Student: The target is the F0F1 ATP synthase epsilon subunit from an Omnitrophica bacterium: MEPFYELKVLTPKGAVYAGQVIHALVPAEDGFIGVLANHAPYVSSSSGGRFEVRERNDHLIKFRAGAGFFEVANNQATFFTQTWEPL

The starting binder is a nanobody: QVQLQESGGGLVQAGGSLRLSCAASGTTSSISVMGWYRQAPGKERELVAGIFRKGSTLYADSVKSRFTISRDNAKNTVYLQMNSLKPEDTAVYYCAAVTTRGNPEIYWGQGTQVTVSS

Co-folded model of the target and the binder:
Amino acid sequence: MEPFYELKVLTPKGAVYAGQVIHALVPAEDGFIGVLANHAPYVSSSSGGRFEVRERNDHLIKFRAGAGFFEVANNQATFFTQTWEPL
Amino acid sequence: QVQLQESGGGLVQAGGSLRLSCAASGTTSSISVMGWYRQAPGKERELVAGIFRKGSTLYADSVKSRFTISRDNAKNTVYLQMNSLKPEDTAVYYCAAVTTRGNPEIYWGQGTQVTVSS
């Protein structure tokens, strides 16, 4: 079983995603980063853009994210963003 | 379990300045990000500025160079210095706090009115 982490995405209107993921492509401050399980503690602002998640069941989901803030530590990731739209 | 209290809003002429404050209380050790959003009548609440506990910041393009967010972690308080105010900045300003431990949540203050007259 591939290692995974918990991802939660929040907007001003509340939680819009929660799931167990094996990879996320995150639009971080200096570009896109790939986030796998057991990633070192990391924080970044985001100006938004494409956000992709690969869930434990290998389902790939693509989103357009607004500006916000990303944090991962201890296999728990949170993205707080202005907007969150499926692509 | 987080309560937010805003202060510092009011009426100001265009070109003037205001300083908003937001004090957090409750389970504040779980807060990783605090910030300010604003909502003008008939519009969605929009990000103005945010700051991580570690100090890095994000600003909306419309307020860059005019607004400065800062944080006093000892007081669990964030500040928004608003300079060169424009009538377009008129809105209710809401403090927000994001927790990232356990069950991540967002908490809101009650809002403070900022009115910029021309």

Where do they meet?

Tutor: On a face made largely of strands, where the target offers hydrophobic Pro12, Val43, Phe69 and Phe80 alongside polar Lys8, Glu71, Thr78 and Gln82. The nanobody uses its three CDR loops and its framework. Numbering is sequential along each chain, rather than by an antibody scheme. All structures and binding effects here are computed, not measured.

Student: In CDR2, Phe52 rests against target Val43, Ser44 and Phe69. Does F52Y bring stronger binding than the start?

Tutor: No, predicted binding weakens. Tyr52 keeps those contacts and hydrogen-bonds to the target backbone at Ser44 and Phe70, but binder Arg45 loses its backbone bond to Gln82. Accommodating the hydroxyl may shift the binder.

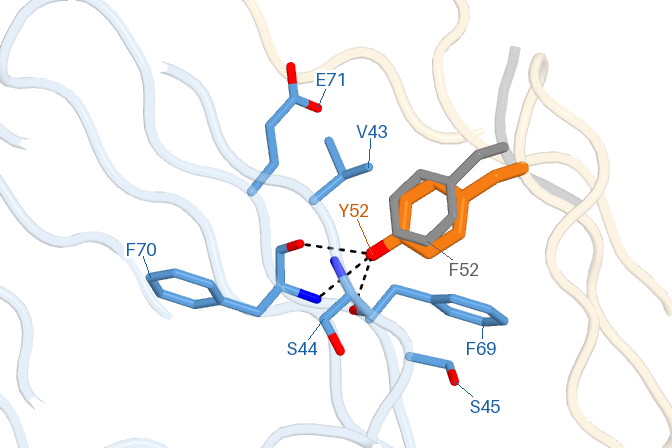
F52Y beside target Val43, Ser44, Phe69 and Phe70, with the old side chain gray, the new orange and target residues blue. Throughout, dashed lines are the polar contacts of just the one model drawn; the text follows the consensus of the predictions, so the two can differ.

Student: Ser32 in CDR1 hydrogen-bonds to target Glu71. I need something at least as good as the start. Does S32G clear that bar?

Tutor: Yes, it is predicted to surpass it, and becomes the reference for further swaps. Gly32 only grazes Glu71, but binder Glu105 gains a salt bridge to target Lys8. Glycine's flexibility may let the loops settle differently.

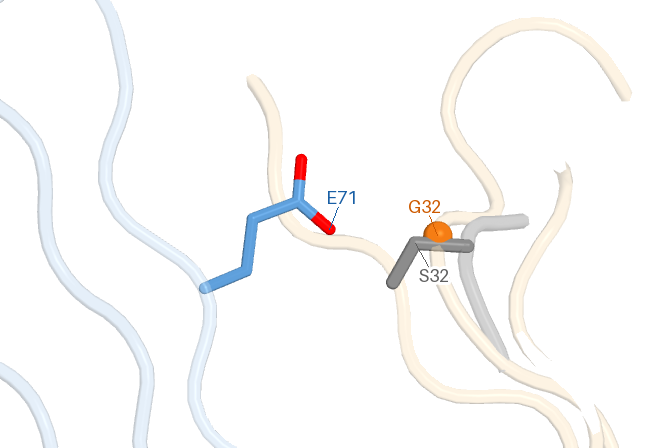
S32G beside target Glu71.

Student: In CDR3, Val98 and Ile106 contact target Phe80, while Gly102's backbone bonds to target Gln76. Would V98L, G102Q and I106A make the binder better?

Tutor: Probably not; the variant looks far worse, with no reliable placement on the target. Reshaping both Phe80 contacts may spoil the fit, though no swap is isolated.

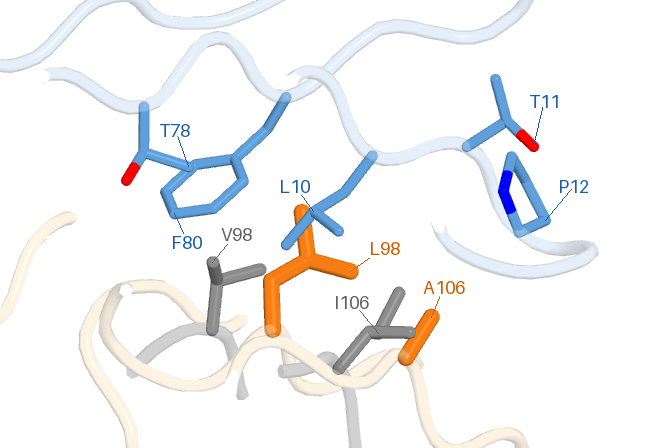
V98L and I106A near target Leu10, Pro12 and Phe80.

Student: Binder Val33 touches target Phe69, Val98 touches Phe80, and Glu105 pairs with Lys8. Are V33I, V98I and E105G likely to make it stickier?

Tutor: No, it is predicted to be much less sticky. Both isoleucines keep their aromatic partners, but Gly105 merely brushes target Leu10, and binder Tyr37 leaves Pro12. The missing salt bridge is one plausible cause.

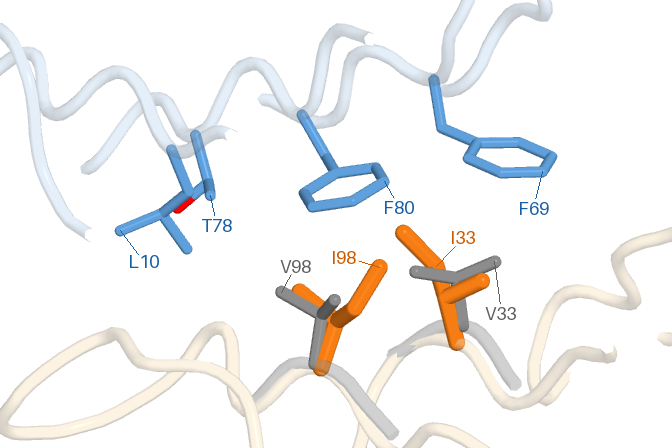
V33I and V98I near target Phe69 and Phe80.

Student: Binder Gly102 bonds to target Gln76, Asn103 and Pro104 bond to Lys8, and Pro104 also lies against Gln76 and Thr78. Tell me whether G102D, N103E and P104V affect binding.

Tutor: They seem to: modelled binding weakens sharply, leaving no trustworthy pose. This turn may depend on glycine's freedom and proline's rigidity.

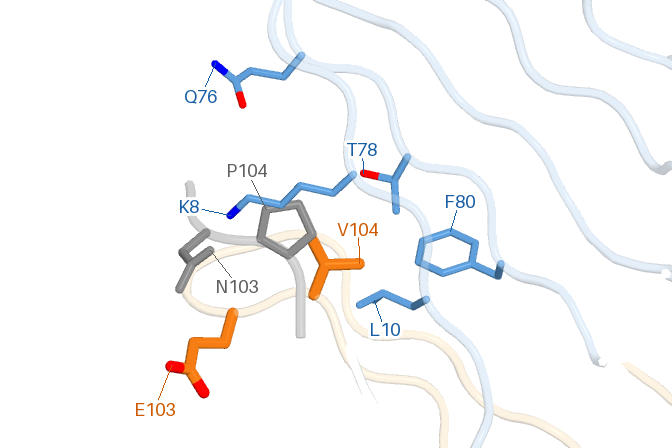
N103E and P104V near target Lys8, Gln76 and Thr78.

Student: Binder Phe52 covers target Val43 through Ser45 and Phe69; Leu58 covers Ser45, Gly68 and Phe69. How would F52V and L58Q, plus G102N at the Gln76 contact, change engagement?

Tutor: They greatly weaken predicted engagement. Val52 reaches only Val43 and Phe69, Asn102 loses the Gln76 bond, and Asn103 releases Lys8. New bonds from Gln58 to the target's Ser46 backbone and from binder Ser56 to target Glu29 apparently cannot compensate.

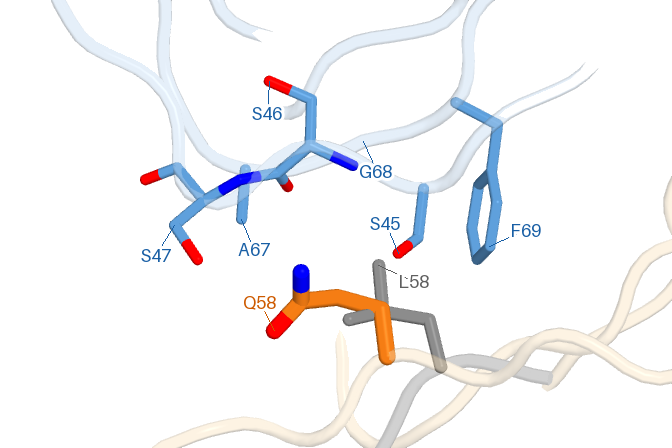
L58Q near target Ser46, Ala67 and Phe69.

Student: Thr99 in CDR3 hardly reaches target Thr78. Does T99V bring stronger binding than the reference?

Tutor: No, computed binding weakens. Val99 makes no lasting contact, and Glu105's bridge to target Lys8 disappears. The threonine hydroxyl may help shape the loop.

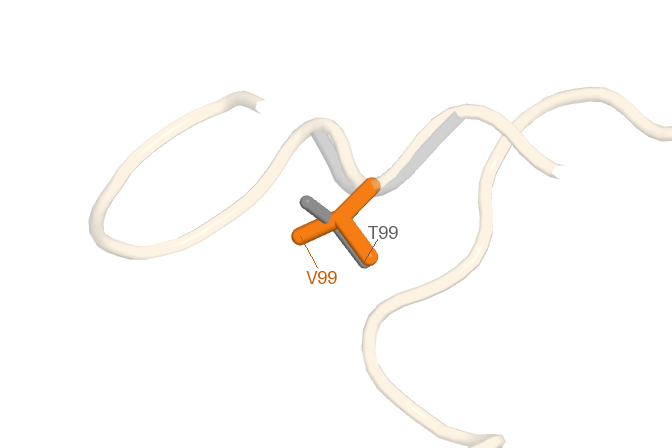
T99V, with no target residue close enough to draw.

Student: Suppose E105G alone removes that bridge to Lys8. Is the variant at least as good as the reference?

Tutor: No, it is predicted to fall far short, with no convincing pose. Glu105 matters in this reference, perhaps through charge pairing, perhaps because glycine there loosens CDR3.

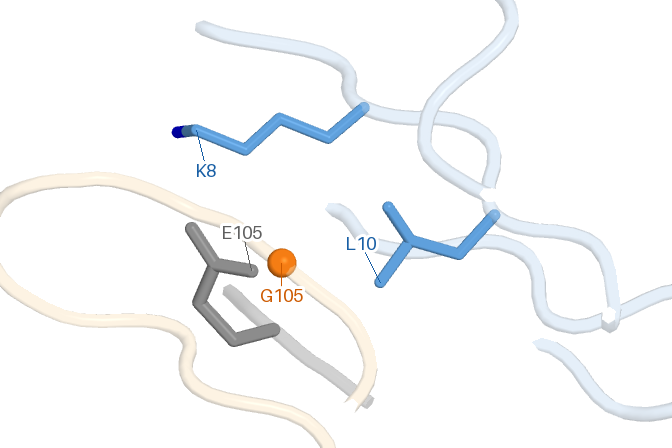
E105G near target Lys8 and Leu10.

Student: Would L58P, where the binder meets target Ser45, Gly68 and Phe69, make it better?

Tutor: Probably not; it looks much worse, and its placement is uncertain. Proline lacks leucine's reach and backbone NH, so it may disrupt both packing and local structure.

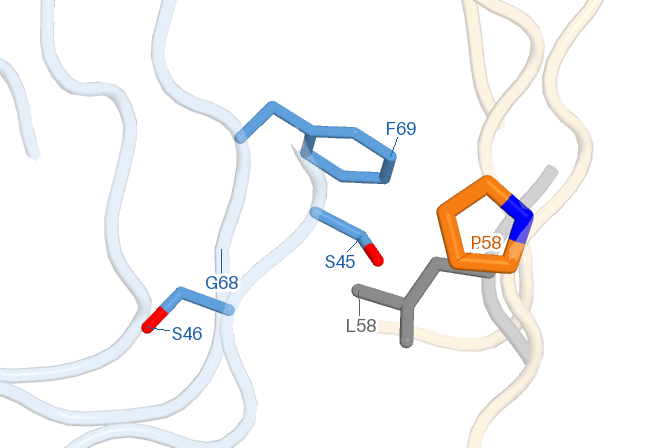
L58P laid onto the earlier design's pose, near target Ser45, Gly68 and Phe69.

Student: Binder Gly50 skims target Phe69, Phe52 covers the Val43 patch, and Thr100 touches Thr78 and bonds to Glu71. Are G50Y, F52M and T100Y likely to make it stickier?

Tutor: No, the prediction is less sticky. Tyr50 reaches Phe80 and bonds to Gln82, and Met52 keeps most of the patch. However, Tyr100 lacks the Glu71 bond, binder Tyr37 leaves Phe80, and binder Leu47 leaves Phe69. Tyr50 may crowd these framework neighbours.

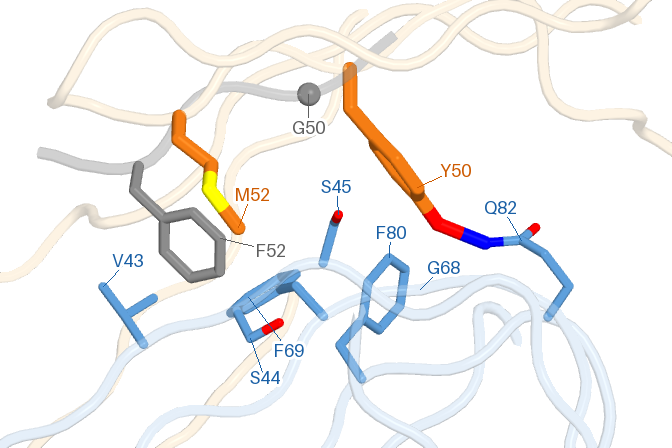
G50Y and F52M near target Val43, Phe69, Phe80 and Gln82.

Student: Binder Gly32 and Thr99 only brush target Glu71 and Thr78. Tell me whether G32A and T99P, with F52I on the Val43 patch, affect binding.

Tutor: They seem to: predicted binding drops steeply. No dependable pose emerges, so contacts cannot explain it, though restricting the loop backbones could contribute.

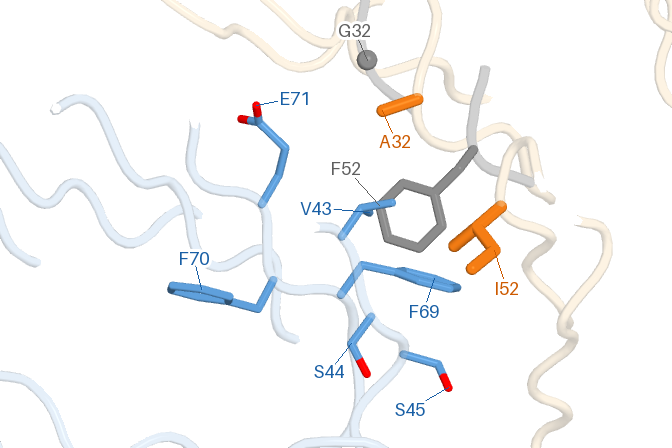
G32A and F52I near target Val43, Phe69 and Glu71.

Student: Binder Val33 contacts target Phe69, Ile51 grazes it, and Phe52 spans it and the Val43 patch. How would V33I, I51V and F52Q change engagement?

Tutor: They greatly strengthen predicted engagement, and join S32G in the new reference. Ile33 reaches both Phe69 and Phe80, while Val51 stays peripheral. Gln52 keeps Val43 and Phe69 and bonds to the target's Phe70 backbone. Binder Tyr37 also bonds to Gln82, and binder Lys54 meets Val43, although Leu47 leaves Phe69.

Fuller hydrophobic coverage plus a flexible hydrogen-bonding side chain may explain it. No single swap earns the credit: Ile33 and a Phe70 bond each also appear in a losing variant.

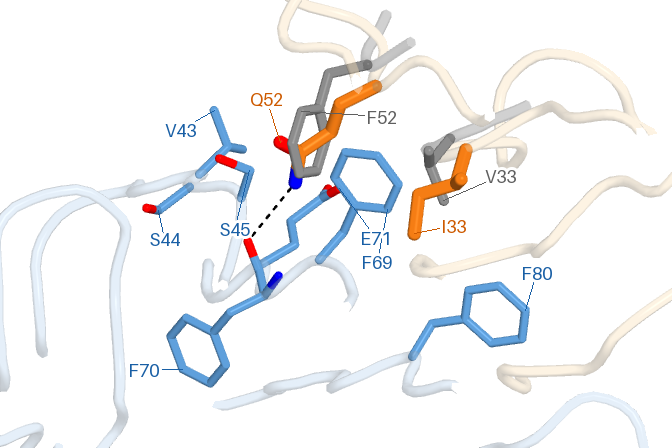
V33I and F52Q near target Val43, Phe69, Phe70 and Phe80.

Student: Binder Val98 still sits against target Phe80. Does V98M bring stronger binding than this reference?

Tutor: No, binding is expected to weaken. Met98 keeps Phe80 and neighbours gain contacts, but Tyr37 loses its Gln82 bond, Lys54 leaves Val43, and Thr100 leaves Thr78. The longer chain may nudge the interface out of alignment.

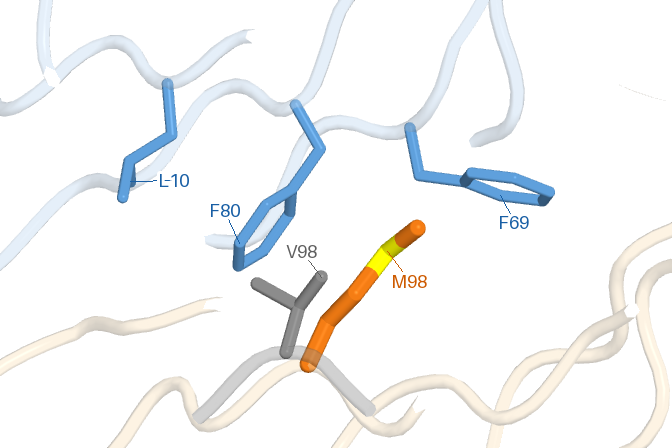
V98M near target Leu10, Phe69 and Phe80.

Student: Binder Gly50 grazes target Phe69, Gly102 bonds to Gln76, and Glu105 now just brushes Leu10. Does a variant with G50D, G102R and E105T at least match the reference?

Tutor: No, it falls far short in the prediction, without a credible pose. Burying aspartate near Phe69 could be costly, as could losing the CDR3 glycine.

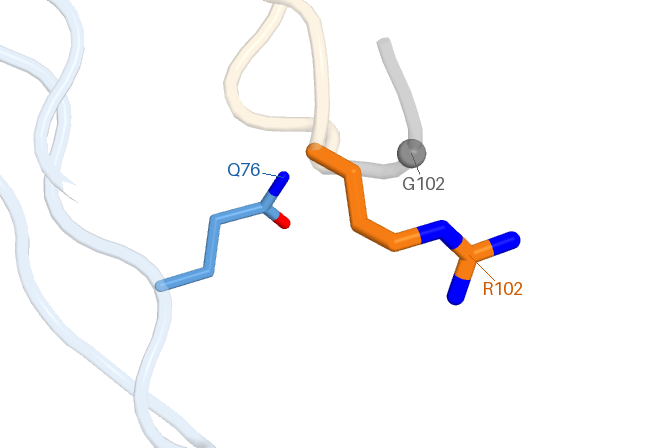
G102R laid onto the earlier design's pose, beside target Gln76.

Student: Binder Ile33 spans target Phe69 and Phe80, Gln52 bonds to Phe70, and Lys54 touches Val43. Would I33Y, Q52Y and K54Y make the binder better?

Tutor: Probably not; it looks far worse. Tyr33 keeps both rings and bonds to Gln82, and Tyr54 keeps Val43. Tyr52 bonds to the target's Gly68 backbone instead, while Leu58 leaves Phe69 and Asn103 releases Lys8. The added bulk may displace useful contacts.

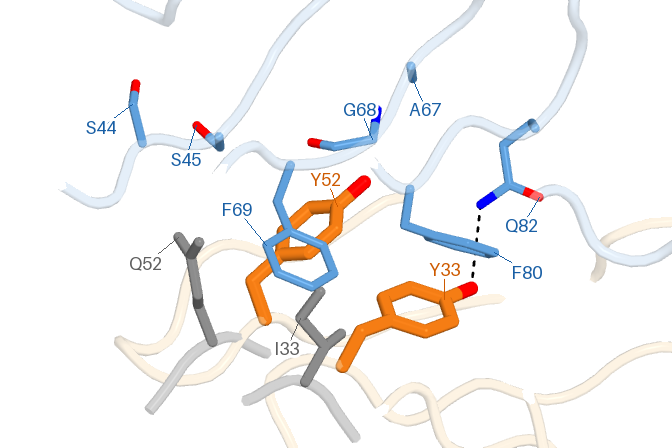
I33Y and Q52Y near target Gly68, Phe69, Phe80 and Gln82.

Student: Binder Gln52 holds that Phe70 bond, Arg53 forms a salt bridge with target Glu71, and Leu58 covers target Ala67 through Phe69. Are Q52T, R53L and L58S likely to make it stickier?

Tutor: No, it is modelled as much less sticky. Thr52 keeps Val43 and Phe69 without the backbone bond, Leu53 has no stable partner, and Ser58 retains only Phe69. These losses probably outweigh binder Ser56's new bonds to target Glu29 and Ser45.

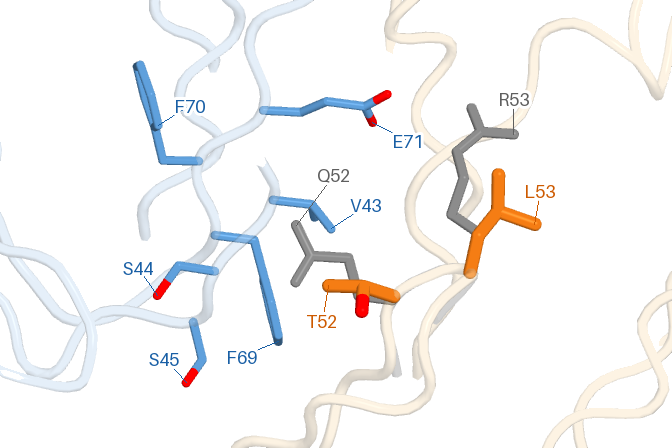
Q52T and R53L near target Val43, Phe70 and Glu71.

Student: Which design comes out best?

Tutor: The one carrying S32G, V33I, I51V and F52Q, predicted to be far better than the start, with a confidently modelled interface: QVQLQESGGGLVQAGGSLRLSCAASGTTSSIGIMGWYRQAPGKERELVAGVQRKGSTLYADSVKSRFTISRDNAKNTVYLQMNSLKPEDTAVYYCAAVTTRGNPEIYWGQGTQVTVSS

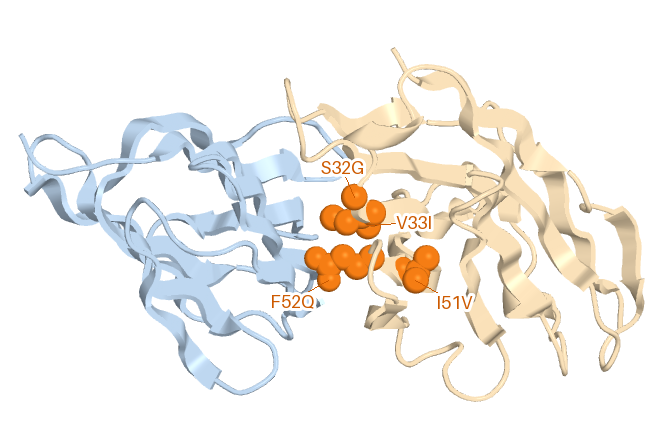
The final complex, with the target pale blue, the binder pale orange and side chains that differ from the start as orange spheres.

Student: What does this target want from a binder?

Tutor: The predictions favor moderately sized hydrophobic side chains over target Phe69 and Phe80, supplied by Ile33, Leu58, Val98 and Ile106, with framework Tyr37 and Trp108 against target Pro12.

Around that core, they favor well-placed polar partners: binder Gln52 for the Phe70 backbone, Arg53 and Thr100 for Glu71, Tyr37 for Gln82, and the Gly102, Asn103, Pro104 turn for Gln76 and Lys8. Single swaps also support Gly32, Thr99 and Glu105, although these make little direct contact in the final design.

They disfavor proline at binder position 58, methionine at 98, and combinations that crowd the core with tyrosines or rebuild the CDR3 turn, though blame within those combinations is uncertain. An added hydrogen bond is no guarantee of improvement when contacts elsewhere are lost.